Acidic, hydroxyl-bearing and nonpolar side chains lie close together at this site, on a helical surface bordered by a loop. A binder has to cover the nonpolar parts while compensating the polar groups for the water they lose. The target was the KwaB-like domain of a Kiwa anti-phage protein from Gammaproteobacteria, and the binder was a nanobody. All structures here were modeled, so every effect on binding is a prediction rather than a measurement.

Target sequence: MRSGKGVFFTTHKTRVVKMTDDVLRLNNNFIFAKIGQSYLINNINAFEKELGFDKIIHTKAEQYSSSIESRGLVHNLEKFNKRLKNETHFARKFVKVFKNSAVIEQELSNEEIISFAMSKSFYENKLKLTADGNQFDLNSIQRCSYFLQLLDDEFLKSELTGMNYIARAKDRASS

Starting nanobody, the first baseline: DVQLVESGGGLVQPGGSLRLSCAASESIAGIRFLAWYRQGPGEQRELVAVISNSGLANYADSVKGRFTISRDNAKNMVYLLMSNLRPEDTAVYYCNRVQGEPWGQGTQVTVSS

Residues are numbered sequentially along each chain, not by an antibody scheme. In the starting model, the binder's CDR1 and CDR2 loops gathered around target Glu111 and Ser115, while CDR3 reached target Met118 and the nearby backbone.

Note: Asn58Phe, in CDR2, was expected to weaken the complex. The binder's asparagine had hydrogen-bonded to target Ser115 and rested against it and Ser119. Phenylalanine covered both serines but could not make that bond, and the binder's framework Asp61 lost its links to target Lys120 and Asn164. A bulky nonpolar ring may have fitted this polar patch awkwardly.

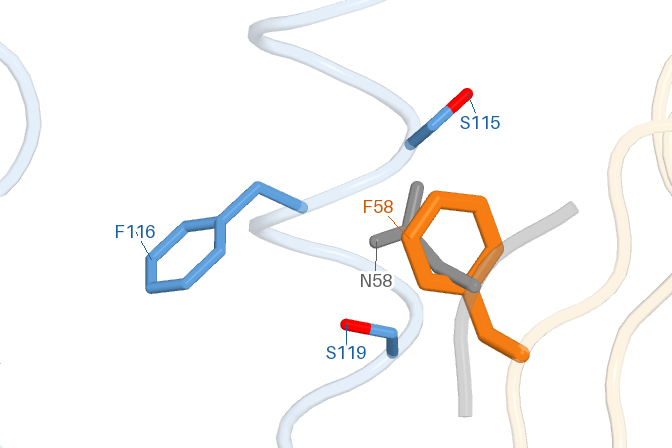
Asn58Phe beside target Ser115, Phe116 and Ser119, with the old side chain gray, the new one orange and target residues blue. Dashes in these pictures mark polar contacts in a single prediction; the description keeps to bonds found in a majority of the models.

With Phe33Ser + Ser52Gln + Ser54Thr, the predicted association deteriorated sharply. In the baseline, CDR1's Phe33 lay against target Glu111, Ile114, Ser115 and Gly133, and both CDR2 serines hydrogen-bonded to Glu111. The variant could not be placed reliably on the target. Losing the ring or crowding the glutamate could each have mattered, but the swaps could not be separated.

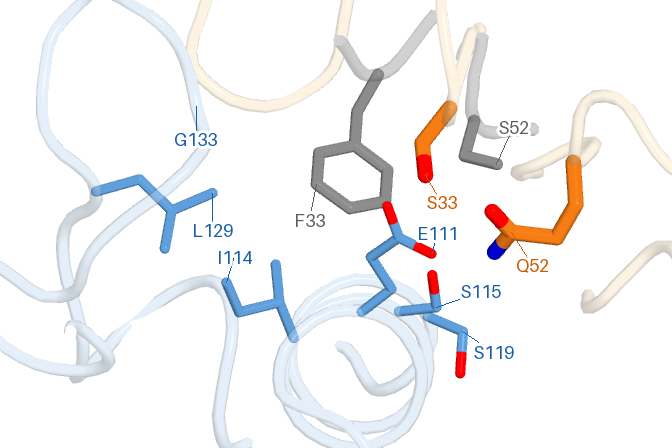
Phe33Ser and Ser52Gln with target Glu111, Ile114, Ser115 and Gly133.

Should the binder carry Val50Ile + Ser52Asn + Asn53Asp, all in CDR2, its affinity was predicted to fall. Position 50 traded target Ser119 for Met118. Asn52 touched target Glu111 without serine's hydrogen bond, and Asp53 lost the faint contact that asparagine had made there. The binder's Ser54 and Asn58 also lost their hydrogen bonds, suggesting that the loop as a whole sat less well.

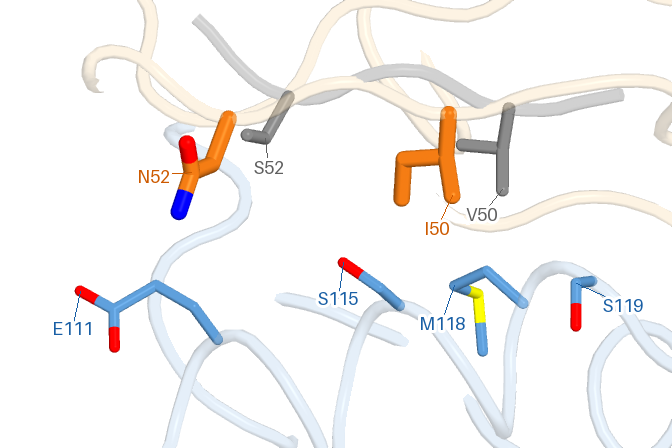
Val50Ile and Ser52Asn near target Glu111, Ser115, Met118 and Ser119.

Against the target, the Phe33Tyr variant was computed to perform on par with the baseline. Tyrosine met the same four target residues as phenylalanine and added no hydrogen bond. The ring apparently did the work, with its new hydroxyl merely tolerated. Phe33 was kept.

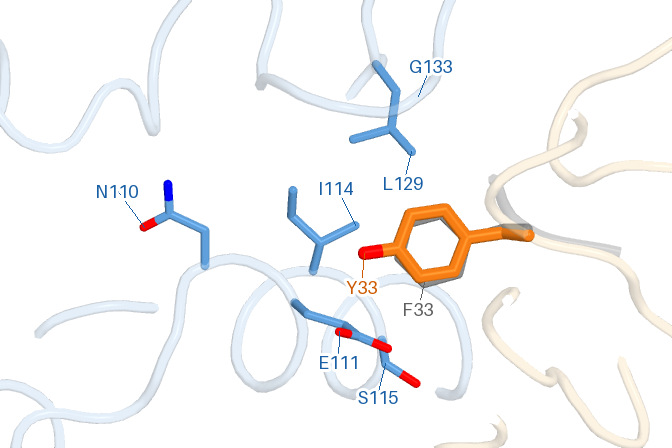
Phe33Tyr among target Glu111, Ile114, Ser115 and Gly133.

Note: Ser54Val + Tyr59Asn + Val98Ile was expected to weaken the complex. Valine at 54 had no hydroxyl to offer target Glu111 and only grazed it. Position 59 was marginal to the interface with either residue, and Ile98 in CDR3 leaned on target Met118 as valine had. The lost hydrogen bond was a plausible cause, though it was not tested alone.

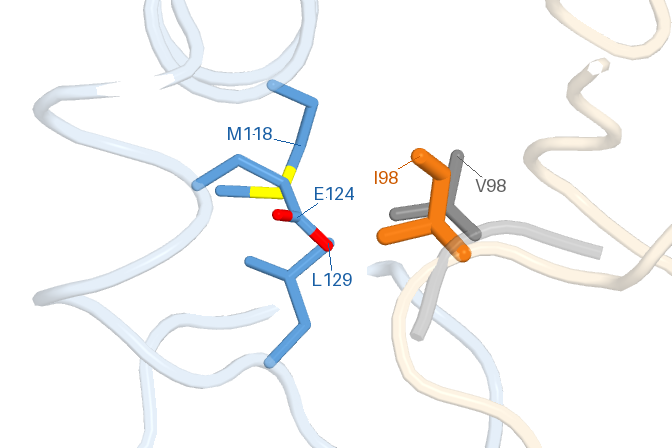
Val98Ile beside target Met118, Glu124 and Leu129.

With Ser52Asn alone, the modeled association seemed to deteriorate. Serine's hydrogen bond to target Glu111 gave way to glancing contacts with Glu111 and Ser115. The binder's Phe33 and Leu56 also came away from Glu111, and its Lys64 approached the like-charged target Lys157. A new hydrogen bond from framework Tyr37 to target Glu124 did not compensate. The larger amide seemed to have nudged the binder out of position.

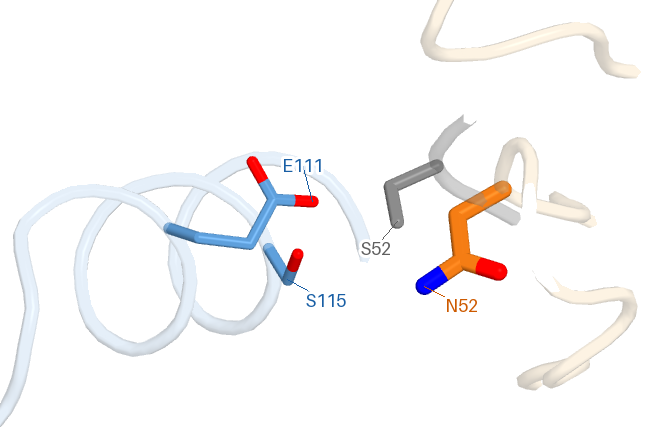
Ser52Asn next to target Glu111 and Ser115.

Should the binder carry Gln99Asn, its affinity was predicted to fall steeply. This CDR3 glutamine had lain against target Met118 and Lys128 while hydrogen-bonding to the backbone of Glu124, Leu127 and Leu129. With asparagine, no dependable bound arrangement emerged. The amide was the same but the side chain was one methylene shorter, probably too short to reach those backbone groups.

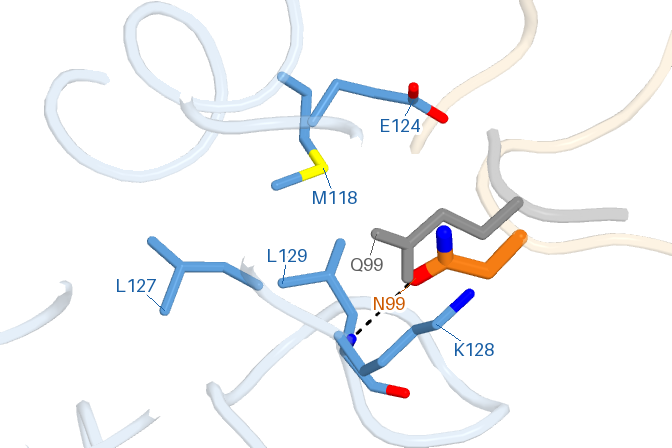
Gln99Asn with target Met118, Glu124, Leu127, Lys128 and Leu129.

Against the target, the Arg32Asn variant was computed to outperform the baseline. The CDR1 arginine had formed a salt bridge with target Glu111, touched Gly133 and hydrogen-bonded to Asn134. Asparagine kept the bond to Asn134 and gave up the salt bridge. Lost contacts do not explain a gain, but a long, flexible side chain may have been costly to fit against this loop. This variant became the baseline.

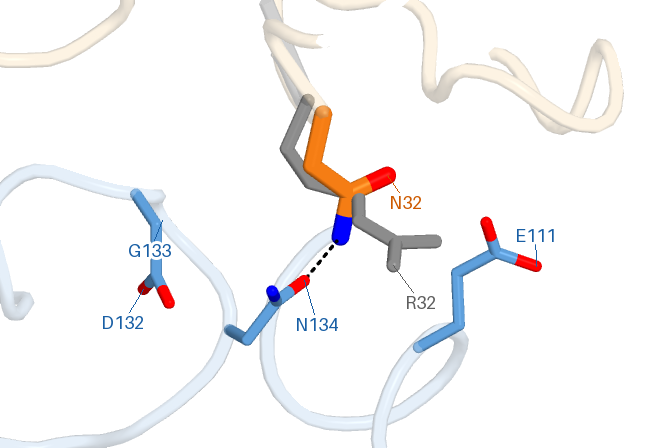
Arg32Asn near target Glu111, Asp132, Gly133 and Asn134.

Note: Ser52Met was expected to weaken the complex greatly. Methionine touched target Glu111 but could not replace serine's hydrogen bond. The binder's Ser54 lost its own bond to that glutamate, and Leu56 lifted off target Glu111 and Ser115. The long side chain probably propped CDR2 away from the helix.

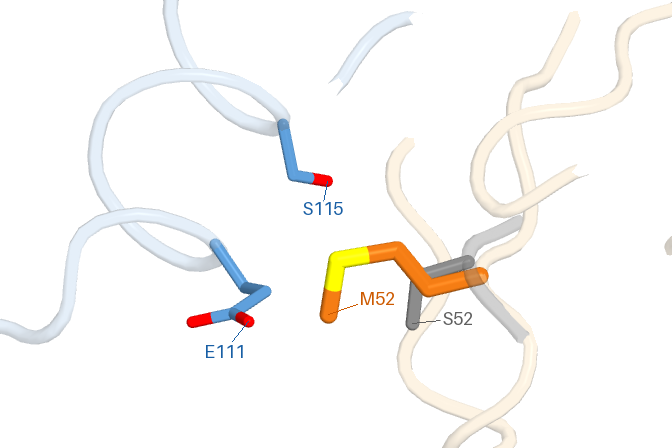
Ser52Met beside target Glu111 and Ser115.

With Ser52Gly, the predicted association seemed to hold. Glycine lost the hydroxyl and scarcely met target Glu111, but the backbone of binder residues 53 and 54 now hydrogen-bonded to that glutamate. The binder's Asn32 gained a bond to the backbone of target Gly133, while Phe33 lost touch with that residue. Backbone bonds apparently replaced the serine's, suggesting that smallness mattered more than the hydroxyl. The baseline was unchanged.

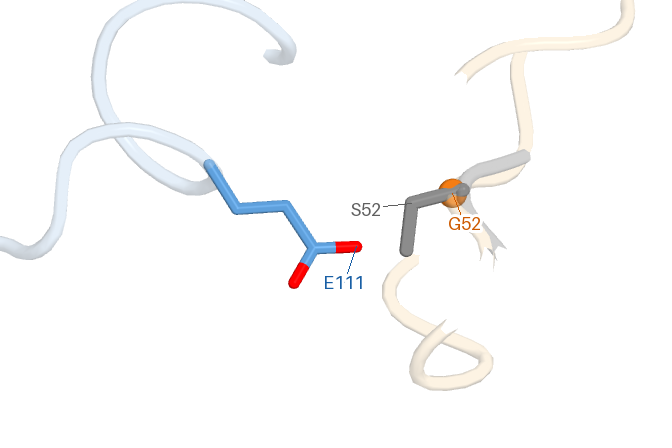
Ser52Gly next to target Glu111.

Should the binder carry Val50Ile + Ser52Gly + Asn53Arg, its affinity was predicted to rise. Ile50 shifted from target Ser119 to Met118, a suitably nonpolar partner. With Gly52, the backbone of residues 53 and 54 again bonded to target Glu111. Arg53 made no salt bridge, although its charge may have suited the acidic surroundings. Since glycine alone had been neutral, the gain presumably needed one or both of the other swaps. All three were carried into the new baseline.

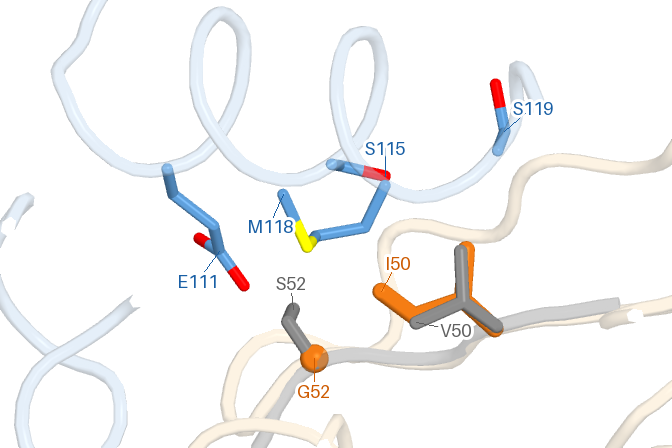
Val50Ile and Ser52Gly with target Glu111, Ser115, Met118 and Ser119.

Against the target, the Phe33Tyr + Ile50Val + Gln99Asn variant was computed to perform far worse than the baseline. No credible pose remained in which to trace the contacts of positions 33 and 50 with the target helix, or of 99 with the target backbone. Tyr33 and Val50 had each been accommodated before, whereas Gln99Asn alone had caused a similar collapse, making it the likeliest cause.

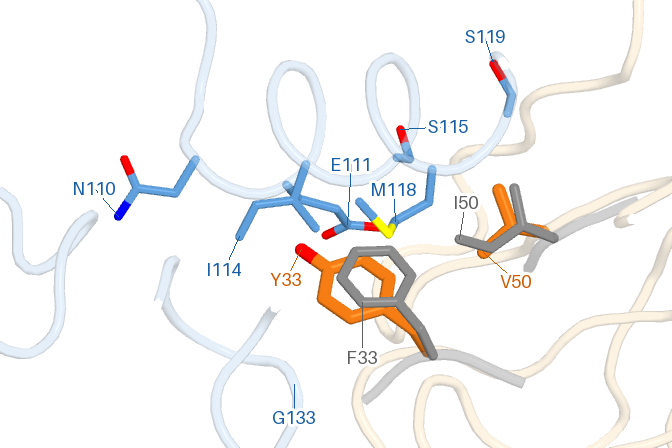
Phe33Tyr and Ile50Val near target Glu111, Ile114, Ser115 and Met118.

Note: Asn32Gly was expected to strengthen the complex. Asparagine had hydrogen-bonded to target Asn134 and the backbone of Gly133. Glycine instead made a backbone-to-backbone bond with target Asp132, and the backbone of binder Gly30 picked up Asn134. Elsewhere, target Lys120 lost both its salt bridge with binder Asp61 and its unfavorable closeness to binder Lys64. Removing the side chain seemed to let CDR1 settle directly against the target loop. This variant became the baseline.

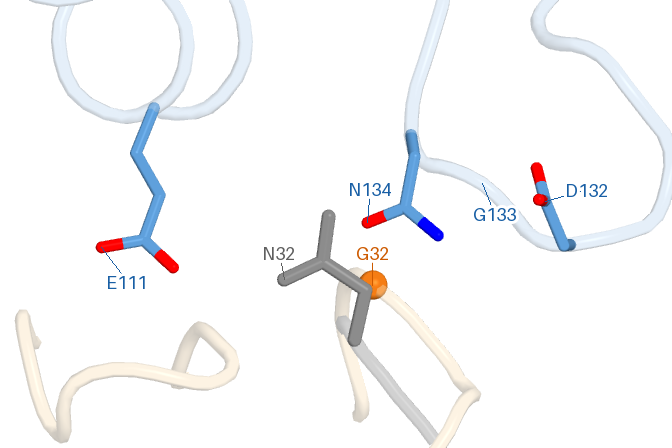
Asn32Gly beside target Asp132, Gly133 and Asn134.

With Phe33Asp, the modeled association deteriorated severely. Aspartate hydrogen-bonded to target Ser115, but abandoned Ile114 and brought a negative charge close to Glu111. The binder's Asn58 also lost its bond to Ser115. Repulsion and the loss of nonpolar cover probably outweighed the few contacts gained nearby.

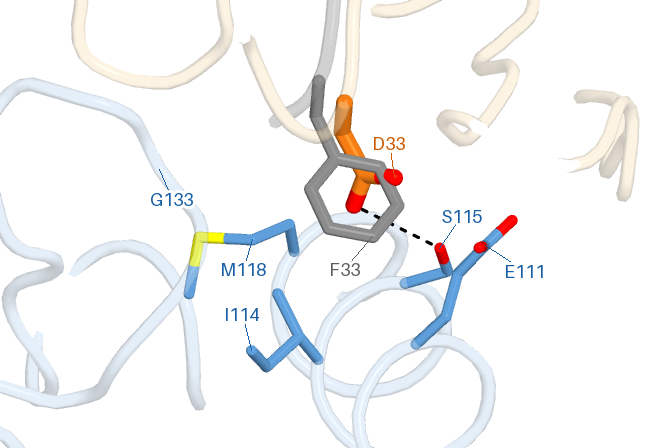
Phe33Asp among target Glu111, Ile114, Ser115 and Met118.

Should the binder carry Gly32Ala + Phe33Trp + Leu56Val, its affinity was predicted to drop sharply. Ala32 touched target Gly133 in place of the backbone bond to Asp132. Trp33 kept the ring contacts and added a hydrogen bond to the backbone of Gly133, while Val56 lost leucine's snug contact with target Glu111 and Glu112. Binder residues 30, 53 and 54 all lost their backbone hydrogen bonds. Added bulk in CDR1 may have unseated both loops, but no single swap could be blamed.

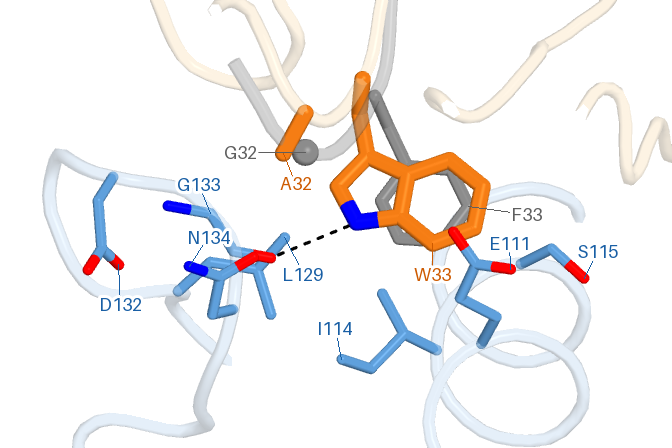
Phe33Trp and Gly32Ala with target Glu111, Ile114, Asp132, Gly133 and Asn134.

Against the target, the Asn58Leu variant was computed to match the baseline. Leucine replaced the hydrogen bond to target Ser115 with simple packing against it. That bond was evidently dispensable here, so its loss alone was unlikely to explain the earlier phenylalanine result. Asn58 stayed.

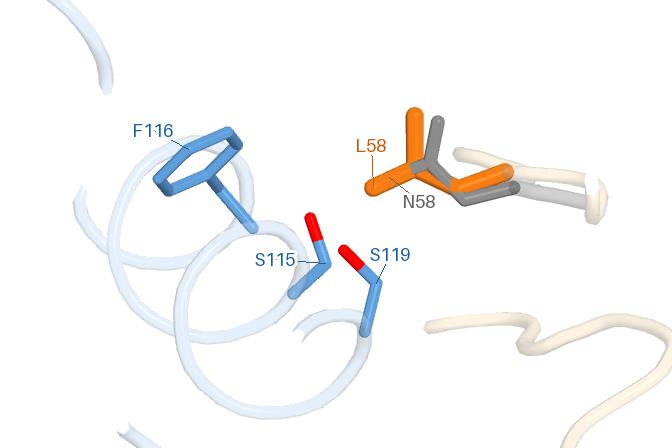
Asn58Leu near target Ser115, Phe116 and Ser119.

Note: Asn58His was expected to leave the complex essentially unchanged. Histidine kept the hydrogen bond to target Ser115 and spread over Ser115, Phe116 and Ser119. A smaller, polar ring thus fitted, but the extra contact brought no clear benefit, and the swap was not retained.

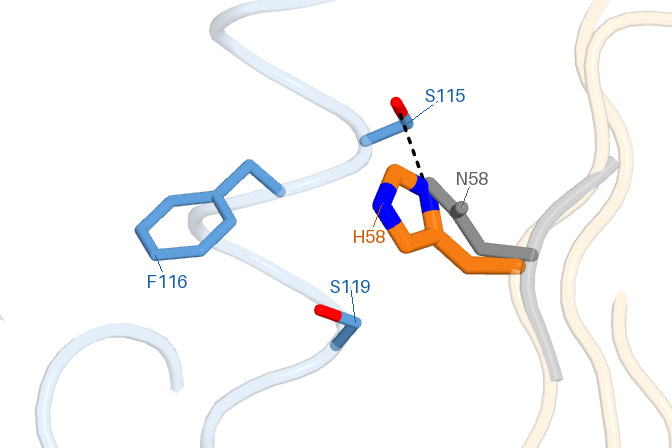
Asn58His beside target Ser115, Phe116 and Ser119.

With Gly52Lys, the predicted association deteriorated drastically. Glycine had only skimmed target Glu111, and the lysine variant yielded no trustworthy placement. Although its charge complemented the glutamate, lysine probably lacked room, as asparagine and methionine seemed to before it.

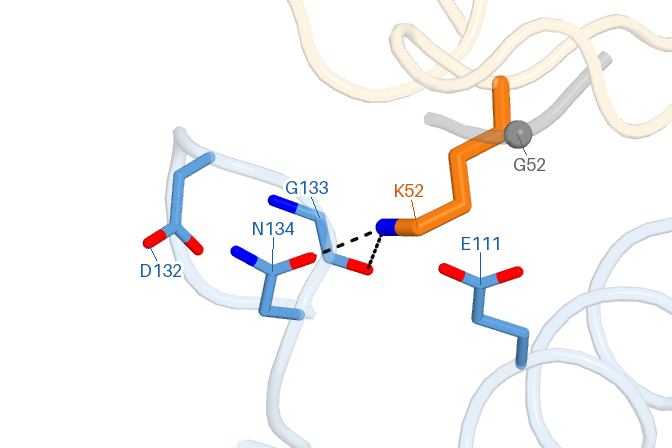
Gly52Lys with target Glu111, Asp132, Gly133 and Asn134.

The best design overall differed from the start by Arg32Gly + Val50Ile + Ser52Gly + Asn53Arg. It was predicted to bind far better, and its interface was modeled with confidence.

Final nanobody: DVQLVESGGGLVQPGGSLRLSCAASESIAGIGFLAWYRQGPGEQRELVAIIGRSGLANYADSVKGRFTISRDNAKNMVYLLMSNLRPEDTAVYYCNRVQGEPWGQGTQVTVSS

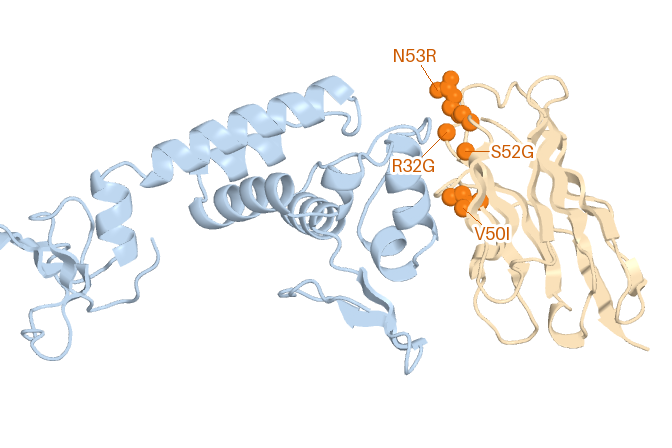
The whole final complex, with the target pale blue, the binder pale orange and side chains that differ from the start as orange spheres.

Taken together, the predictions favored close backbone contact around a few well-fitted side chains. Binder position 99 needed glutamine's reach to the backbone of target Glu124, Leu127 and Leu129, with Val98 alongside on Met118. Position 33 did best with phenylalanine or tyrosine over target Glu111, Ile114 and Ser115. Position 32 favored glycine, which let CDR1 bond to target Asp132 and Asn134 through its backbone. Position 52 called for glycine or serine, and with glycine, target Glu111 was held by the backbone of residues 53 and 54 and the hydroxyl of Ser54. Ile50 and Arg53 were supported only in combination, as was keeping Ser54 and Leu56, while position 58 accepted asparagine, leucine or histidine. The models argued against a shorter amide at 99, an acid at 33, phenylalanine at 58 and anything larger than serine at 52, even with a complementary charge.